# Fitting a minibinder to a nuclease helix, swap by swap

A phenylalanine juts from a helix of our target, a PD(D/E)XK endonuclease domain-containing protein from the FCB group of bacteria. Beside it runs a strip of hydrophobic side chains with polar edges, and across that strip lay the two helices of a 69-residue minibinder. Every structure and binding outcome here was computed, not measured.

Target: MGNNNKQLGRVGELMVCFELEKLGYNTSLVDAEGYDIVVNVLNKPLRLQVKSSSTTDKKSAKGGKPRYNFSTSVGRVKRKLTKEDTDIVALASIRQQRILFKNVSEITGPTTKISEAHFYEPNITKDSFERCLSCLD

Starting binder: QRERERERDREEEIFRERIIKLGKEYLKALRKFLKSENDDHGEENKKLLRKVAEEIRELYDERQRRRNQ

Predicted starting complex, target first:
């Protein structure tokens, strides 16, 4: 049985919750559609949608670096995520067990490619989340 | 009341310790599952992953019940 992104998405939601609780942020899992997690920051509930991947693209013959391909879309027509859907998008590398958080305003298309190299930075989970918080206020 | 506030703080500290411990177990189980995908141990590791996930959800449910009191 091979992995698929739907199974990885549910796994990634729990991973995101752990990492945020480790950082001291209260999280709630949501069974409703639309977004996956609510994190409370200074009395402001922020909606998070988690997108997970465990594999990277193969390098091209031109020597490009490996990249994760995250589906930053919603619905059957695969339109890109917007502020109407969520506040923050969590791009979770399941293999490296790290998360790149982005404000939804930074999502420019229904697919977001992130170099594997970003997930070798040991503080990416904390630093990217804090960056998102600073941009909200 | 200060005594109730201190008890809530202690309960949140306990929750944090428990969620961090279960989270580490979950991430370990996830690594085992990913390495054993498509082998004889894949279903066993998937069951372990589900078991830890259920424990985590129960822990969140306990926190929510405390907050509703």
């Amino acid at each position: 049985m091979g992995n698929n992104n739907k199974q990885l998405g549910r796994v990634g939601e729990l991973m995101v919750c752990f990492e945020l609780e480790k950082l001291g942020y209260n999280t709630s899992l949501v069974d409703a559609e639309g977004y996956d997690i609510v994190v409370n920051v200074l009395n402001k509930p922020l909606r998070l949608q988690v997108k997970s991947s465990s594999t990277t693209d193969k390098k091209s013959a031109k020597g490009g670096k490996p990249r994760y391909n995250f589906s930053t879309s919603v619905g059957r027509v695969k339109r890109k995520l917007t502020k109407e859907d969520t506040d923050i998008v969590a791009l979770a590398s399941i293999r490296q067990q790290r998360i790149l958080f982005k404000n939804v305003s930074e999502i420019t298309g229904p697919t977001t490619k992130i170099s594997e190299a970003h997930f070798y930075e040991p503080n990416i989970t904390k630093d990217s989340f804090e960056r998102c918080l600073s941009c909200l206020d | 009341q200060r005594e109730r506030e201190r008890e809530r703080d202690r309960e949140e500290e306990i929750f944090r310790e428990r969620i961090i411990k279960l989270g580490k177990e979950y991430l370990k189980a996830l690594r085992k599952f990913l390495k054993s995908e498509n082998d004889d141990h894949g279903e066993e590791n998937k069951k372990l992953l589900r078991k830890v996930a259920e424990e985590i959800r129960e822990l969140y449910d306990e926190r929510q019940r405390r907050r509703n009191q």

In each round, a script made swaps in the incumbent, the best design so far. Target residues are labelled as such, and all others are the binder's.

## Round 1: Y26I+E54D

Y26, in the first helix, rested on target V11, L14 and F18, the phenylalanine. E54, in the second, had no lasting contact. Our model estimated that Y26I+E54D boosted binding, and it became the incumbent. I26 kept target V11 and L14, L27 reached target F18, and D54 formed a salt bridge with target R10. Either the repacking or the charge pair could have helped.

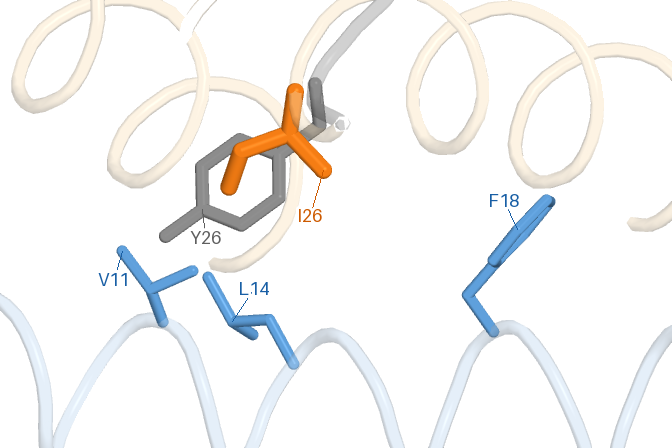
Y26I beside target V11, L14 and F18, with the old side chain gray, the new one orange and target residues blue. Here and below, any dashes link polar atoms that lie close in one sampled model; a bond that most other predictions lack is treated as absent in the text.

## Round 2: G23R+K46R

G23 grazed target F18, and K46 hydrogen-bonded to target N4. G23R+K46R behaved as a severely compromised binder in the prediction. No reliable pose emerged. Glycine has no side chain, so arginine may simply not have fit there, though K46R could share the blame.

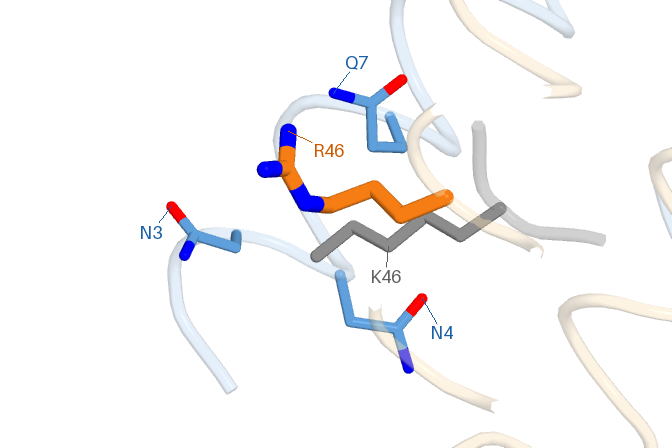
K46R with target N3, N4 and Q7.

## Round 3: L27I+R63L

L27 lay against target M15, F18 and Q97, while R63 bonded to target E21 and the T27 backbone. For L27I+R63L, predicted affinity held about steady, and the incumbent stayed. The binder adopted a different pose in which neither new residue kept a contact, so the tie says little about the original arrangement.

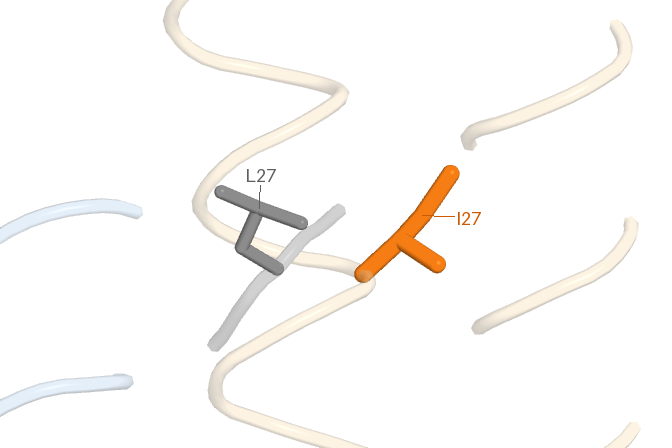
L27I, with the old binder laid onto the new pose and no target residue near enough to draw.

## Round 4: A53D

A53, in the second helix, brushed target R10 and L14. Introduced into the incumbent, A53D produced a predicted loss in binding. This came despite a new salt bridge to target R10. Stripping water from a carboxylate beside the hydrophobic strip may have cost more than the pairing repaid.

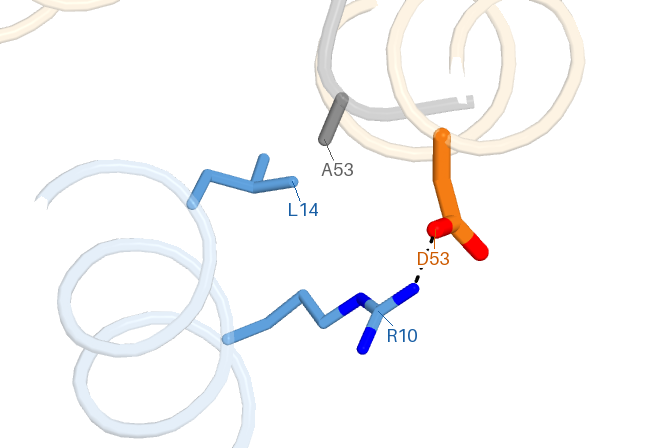
A53D with target R10 and L14.

## Round 5: R50M

R50 only skimmed target Q7. Our model estimated that R50M strengthened binding, and it was carried forward. M50 settled against target Q7. A flexible, nonpolar chain probably covered the glutamine's carbons better, and it also removed a positive charge near target R10.

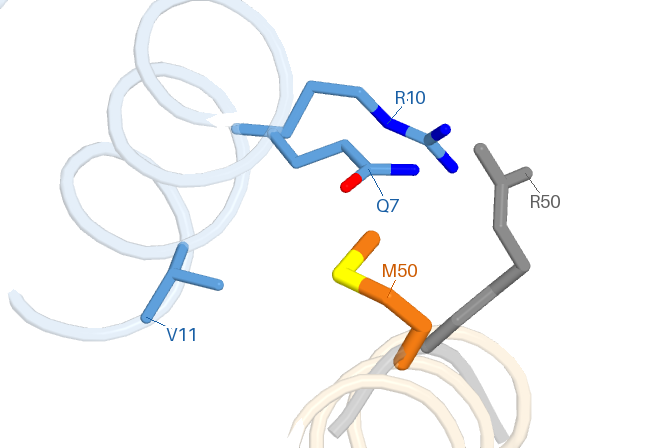
R50M with target Q7, R10 and V11.

## Round 6: G23Q+M50L

G23 sat at the edge of target F18, and M50 leaned on target Q7. G23Q+M50L was modelled as a much poorer binder. Again there was no trustworthy pose. The parallel with round 2 suggests little room at position 23, although neither round changed it alone.

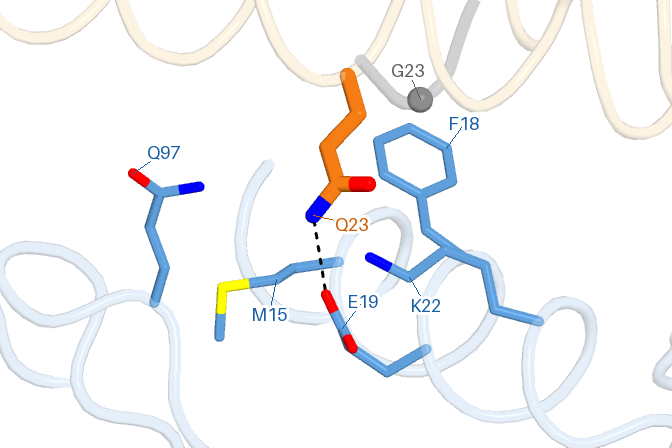
G23Q with target M15, F18, E19, K22 and Q97.

## Round 7: F15D+Y60M

F15 barely reached target E21. Y60, in the second helix, covered target C17, T27, S28 and L29 and hydrogen-bonded to target T27. For F15D+Y60M, predicted affinity declined. M60 lost target S28 and the hydrogen bond, and D15 made no stable contact. The missing tyrosine could explain this, as could an acid placed near target E21.

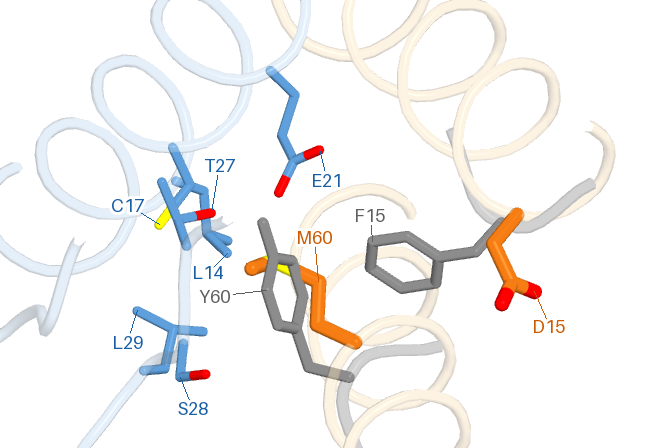
Y60M and F15D with target L14, C17, E21, T27, S28 and L29.

## Round 8: I19L+L30K

In the first helix, I19 touched target E21, and L30 nestled against target V11 and I94. Together, I19L+L30K produced a large loss in predicted binding. L19 added target F18 and K30 kept leucine's partners, but L27's backbone hydrogen bond to target Q97 disappeared. A charge among hydrophobic neighbours is the likelier culprit.

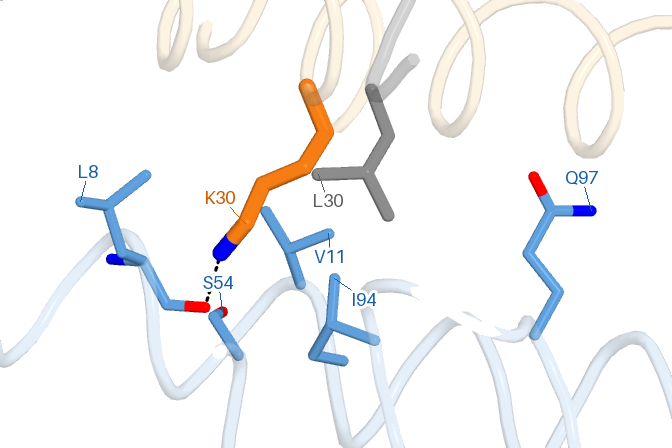
L30K with target L8, V11, S54, I94 and Q97.

## Round 9: L27S+R63N

These swaps revisited L27, on target M15, F18 and Q97, and R63, bonded to target E21 and T27. Our model estimated that L27S+R63N diminished binding. S27 hydrogen-bonded to target Q97 but left target M15 and F18, and N63 lost hold altogether. The extra polar bond apparently could not cover those losses.

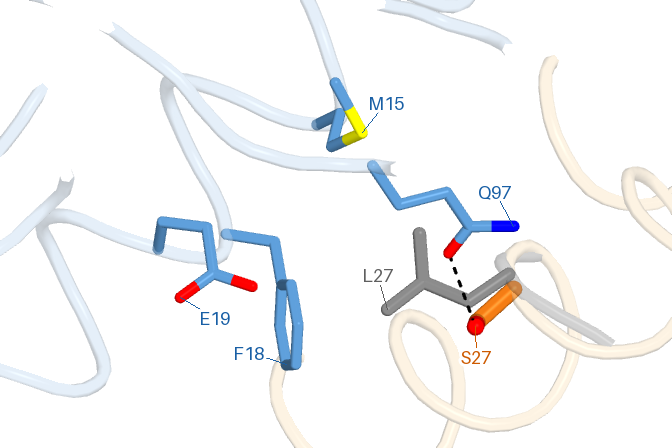
L27S with target M15, F18, E19 and Q97.

## Round 10: F33L+M50Q

F33, late in the first helix, met target L8, and M50 met target Q7. F33L+M50Q behaved as a far weaker binder in the model. L33 lost its contact, Q50 only brushed target Q7 and R10, and both I26 and L30 slipped off target V11. Thinner packing at this end probably loosened the centre too.

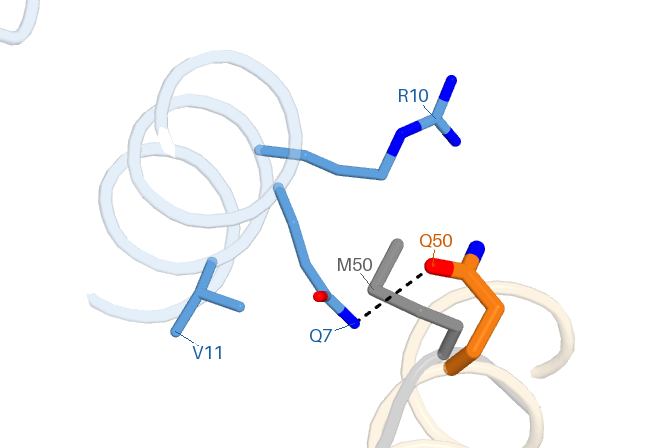
M50Q with target Q7, R10 and V11.

## Round 11: Y60L

Y60 spanned target C17 and the T27–L29 strand. With Y60L alone, predicted affinity fell. Leucine kept target C17 and L29 but lost target T27 and S28, and I26 lost its own packing. As in round 7, a hydrophobic chain seemed no substitute for the ring's reach and its hydroxyl.

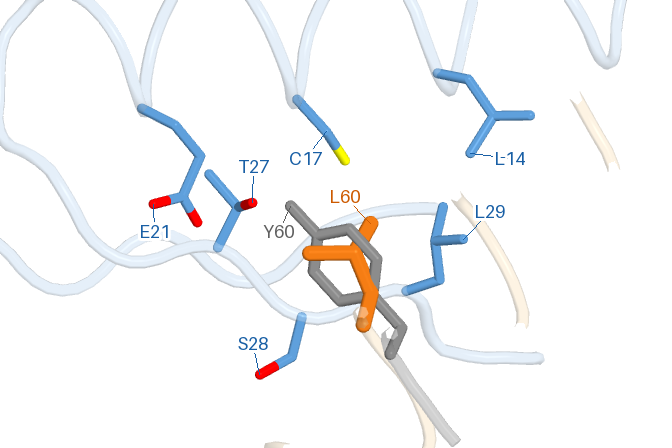
Y60L with target L14, C17, E21, T27, S28 and L29.

## Round 12: F15W+R16Q

F15 grazed target E21, while R16 formed a salt bridge with it, touched target G24 and hydrogen-bonded to target N26. Introduced into the incumbent, F15W+R16Q produced a steep predicted loss. The pose changed, with W15 on target E21 and K22 and Q16 disengaged. Arginine's bonds may have anchored this end, though the bulky tryptophan could also have displaced it.

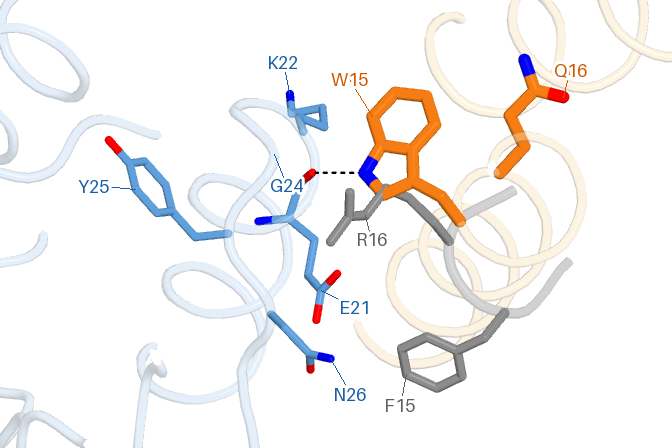
R16Q and F15W with target E21, K22, G24, Y25 and N26.

## Round 13: L30A+R57M

L30 sat on target V11 and I94, and R57 lay near the like-charged target R10. Our model estimated that L30A+R57M left binding about the same, so neither swap was kept. A30 hardly reached the target, whereas M57 lay against target R10 and L29. Relieved repulsion may have offset lost packing, or both effects may have been small.

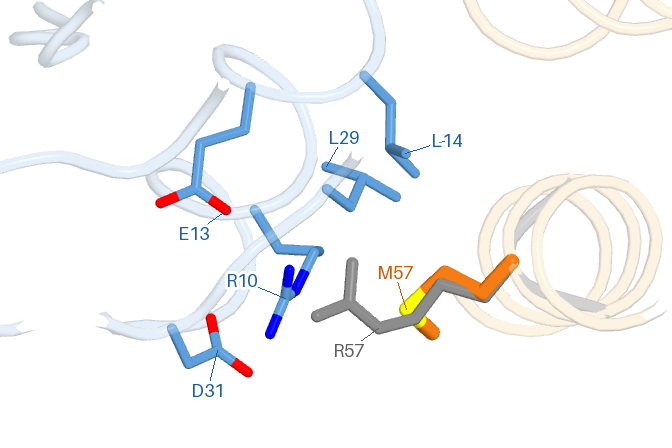
R57M with target R10, E13, L14, L29 and D31.

## Round 14: D54P

By now D54, in the middle of the second helix, had no steady target contact. D54P was modelled as a badly compromised binder. P54 made no contact either, and I26 came away from target V11 and L14. Proline cannot donate a backbone hydrogen bond and probably distorted the helix.

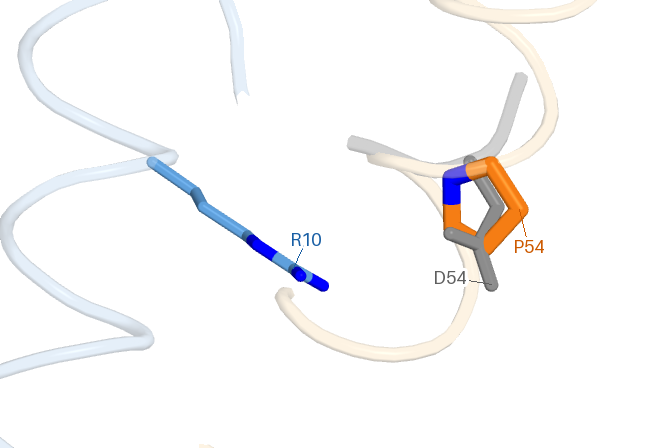
D54P with target R10.

## Round 15: L30W+R31H

L30 touched target V11 and I94, and R31 hydrogen-bonded to target Q97. For L30W+R31H, predicted affinity dropped sharply. W30 additionally reached target Q7 and L8, but H31 and L27 made no hydrogen bond to target Q97, and M50 left target Q7. The large ring may have wedged its neighbours away, compounding the loss of arginine.

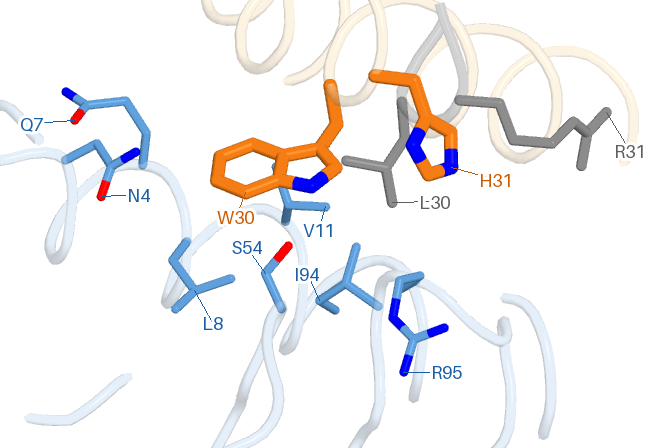
L30W and R31H with target N4, Q7, L8, V11, S54, I94 and R95.

## Round 16: L30Y

This time L30, on target V11 and I94, changed alone. L30Y produced a loss in predicted binding. Tyrosine also reached target Q7 and L8, yet L27 and R31 both lost their hydrogen bonds to target Q97. Extra bulk here seemed to buy local contact at the expense of the surrounding fit.

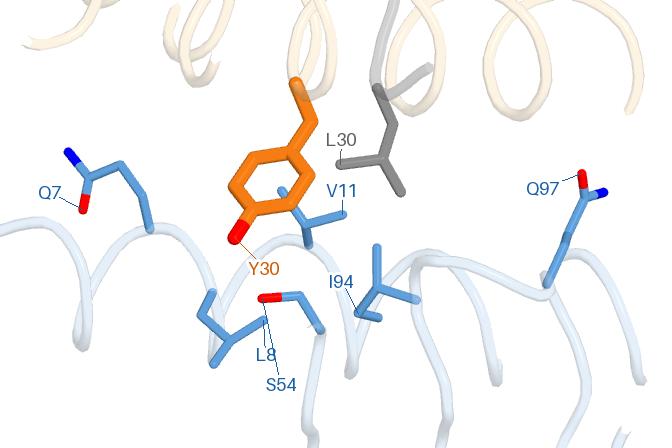
L30Y with target Q7, L8, V11, S54, I94 and Q97.

## Round 17: R67D

R67, near the binder's C-terminus, just brushed target S28. Our model estimated that R67D made no real difference to binding, and the incumbent stood. D67 had no lasting contact, and R63's salt bridge to target E21 lapsed. This fringe apparently contributed little.

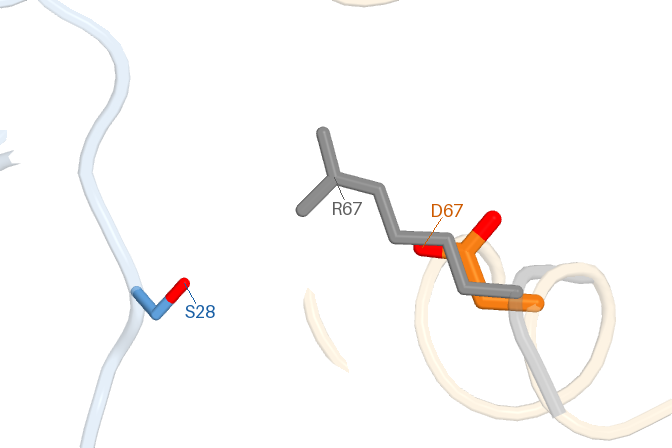
R67D with target S28.

## Round 18: I20L+K46M

I20 lay on target F18 and K22, and K46 hydrogen-bonded to target N4. I20L+K46M behaved as an improved binder in the prediction and became the incumbent. L20 kept the same partners, while M46 spread across target N4, Q7 and L8. That broader nonpolar contact is the plausible source of the gain, although the swaps were not separated.

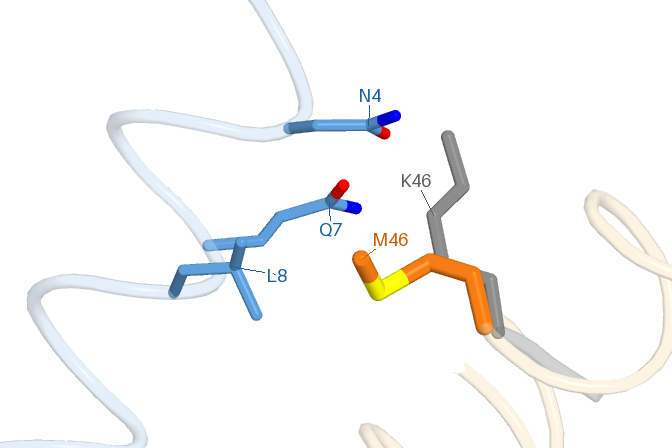
K46M with target N4, Q7 and L8.

## What this target wants

The best design carried I20L+Y26I+K46M+R50M+E54D. Its interface was confidently modelled, and its predicted binding was far better than the starting binder's.

Final binder: QRERERERDREEEIFRERILKLGKEILKALRKFLKSENDDHGEENMKLLMKVADEIRELYDERQRRRNQ

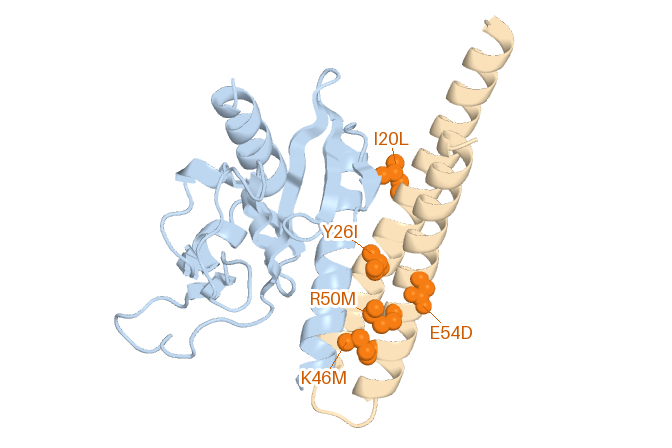
The whole final complex, with the target pale blue, the binder pale orange and side chains that differ from the start as orange spheres.

The predictions favor mid-sized hydrophobic side chains along the target's helix: L20 and L27 around target F18, I26 on target V11 and L14, and L30 on target V11 and I94. Near target Q7 and L8 they favor nonpolar cover from F33, M46 and M50, with the clearest evidence for M50.

At the edges, the models favor tyrosine at 60 against the target's T27–L29 strand. They also support keeping R16 by target E21 and the hydrogen bonds from R31 and L27's backbone to target Q97.

They argue against aromatic bulk at 30, aspartate at 53 and proline at 54. Long side chains at 23 and lysine at 30 also look risky, though those were tried only alongside other swaps. A new contact was no guarantee of better predicted binding, especially when it cost the neighbouring residues theirs.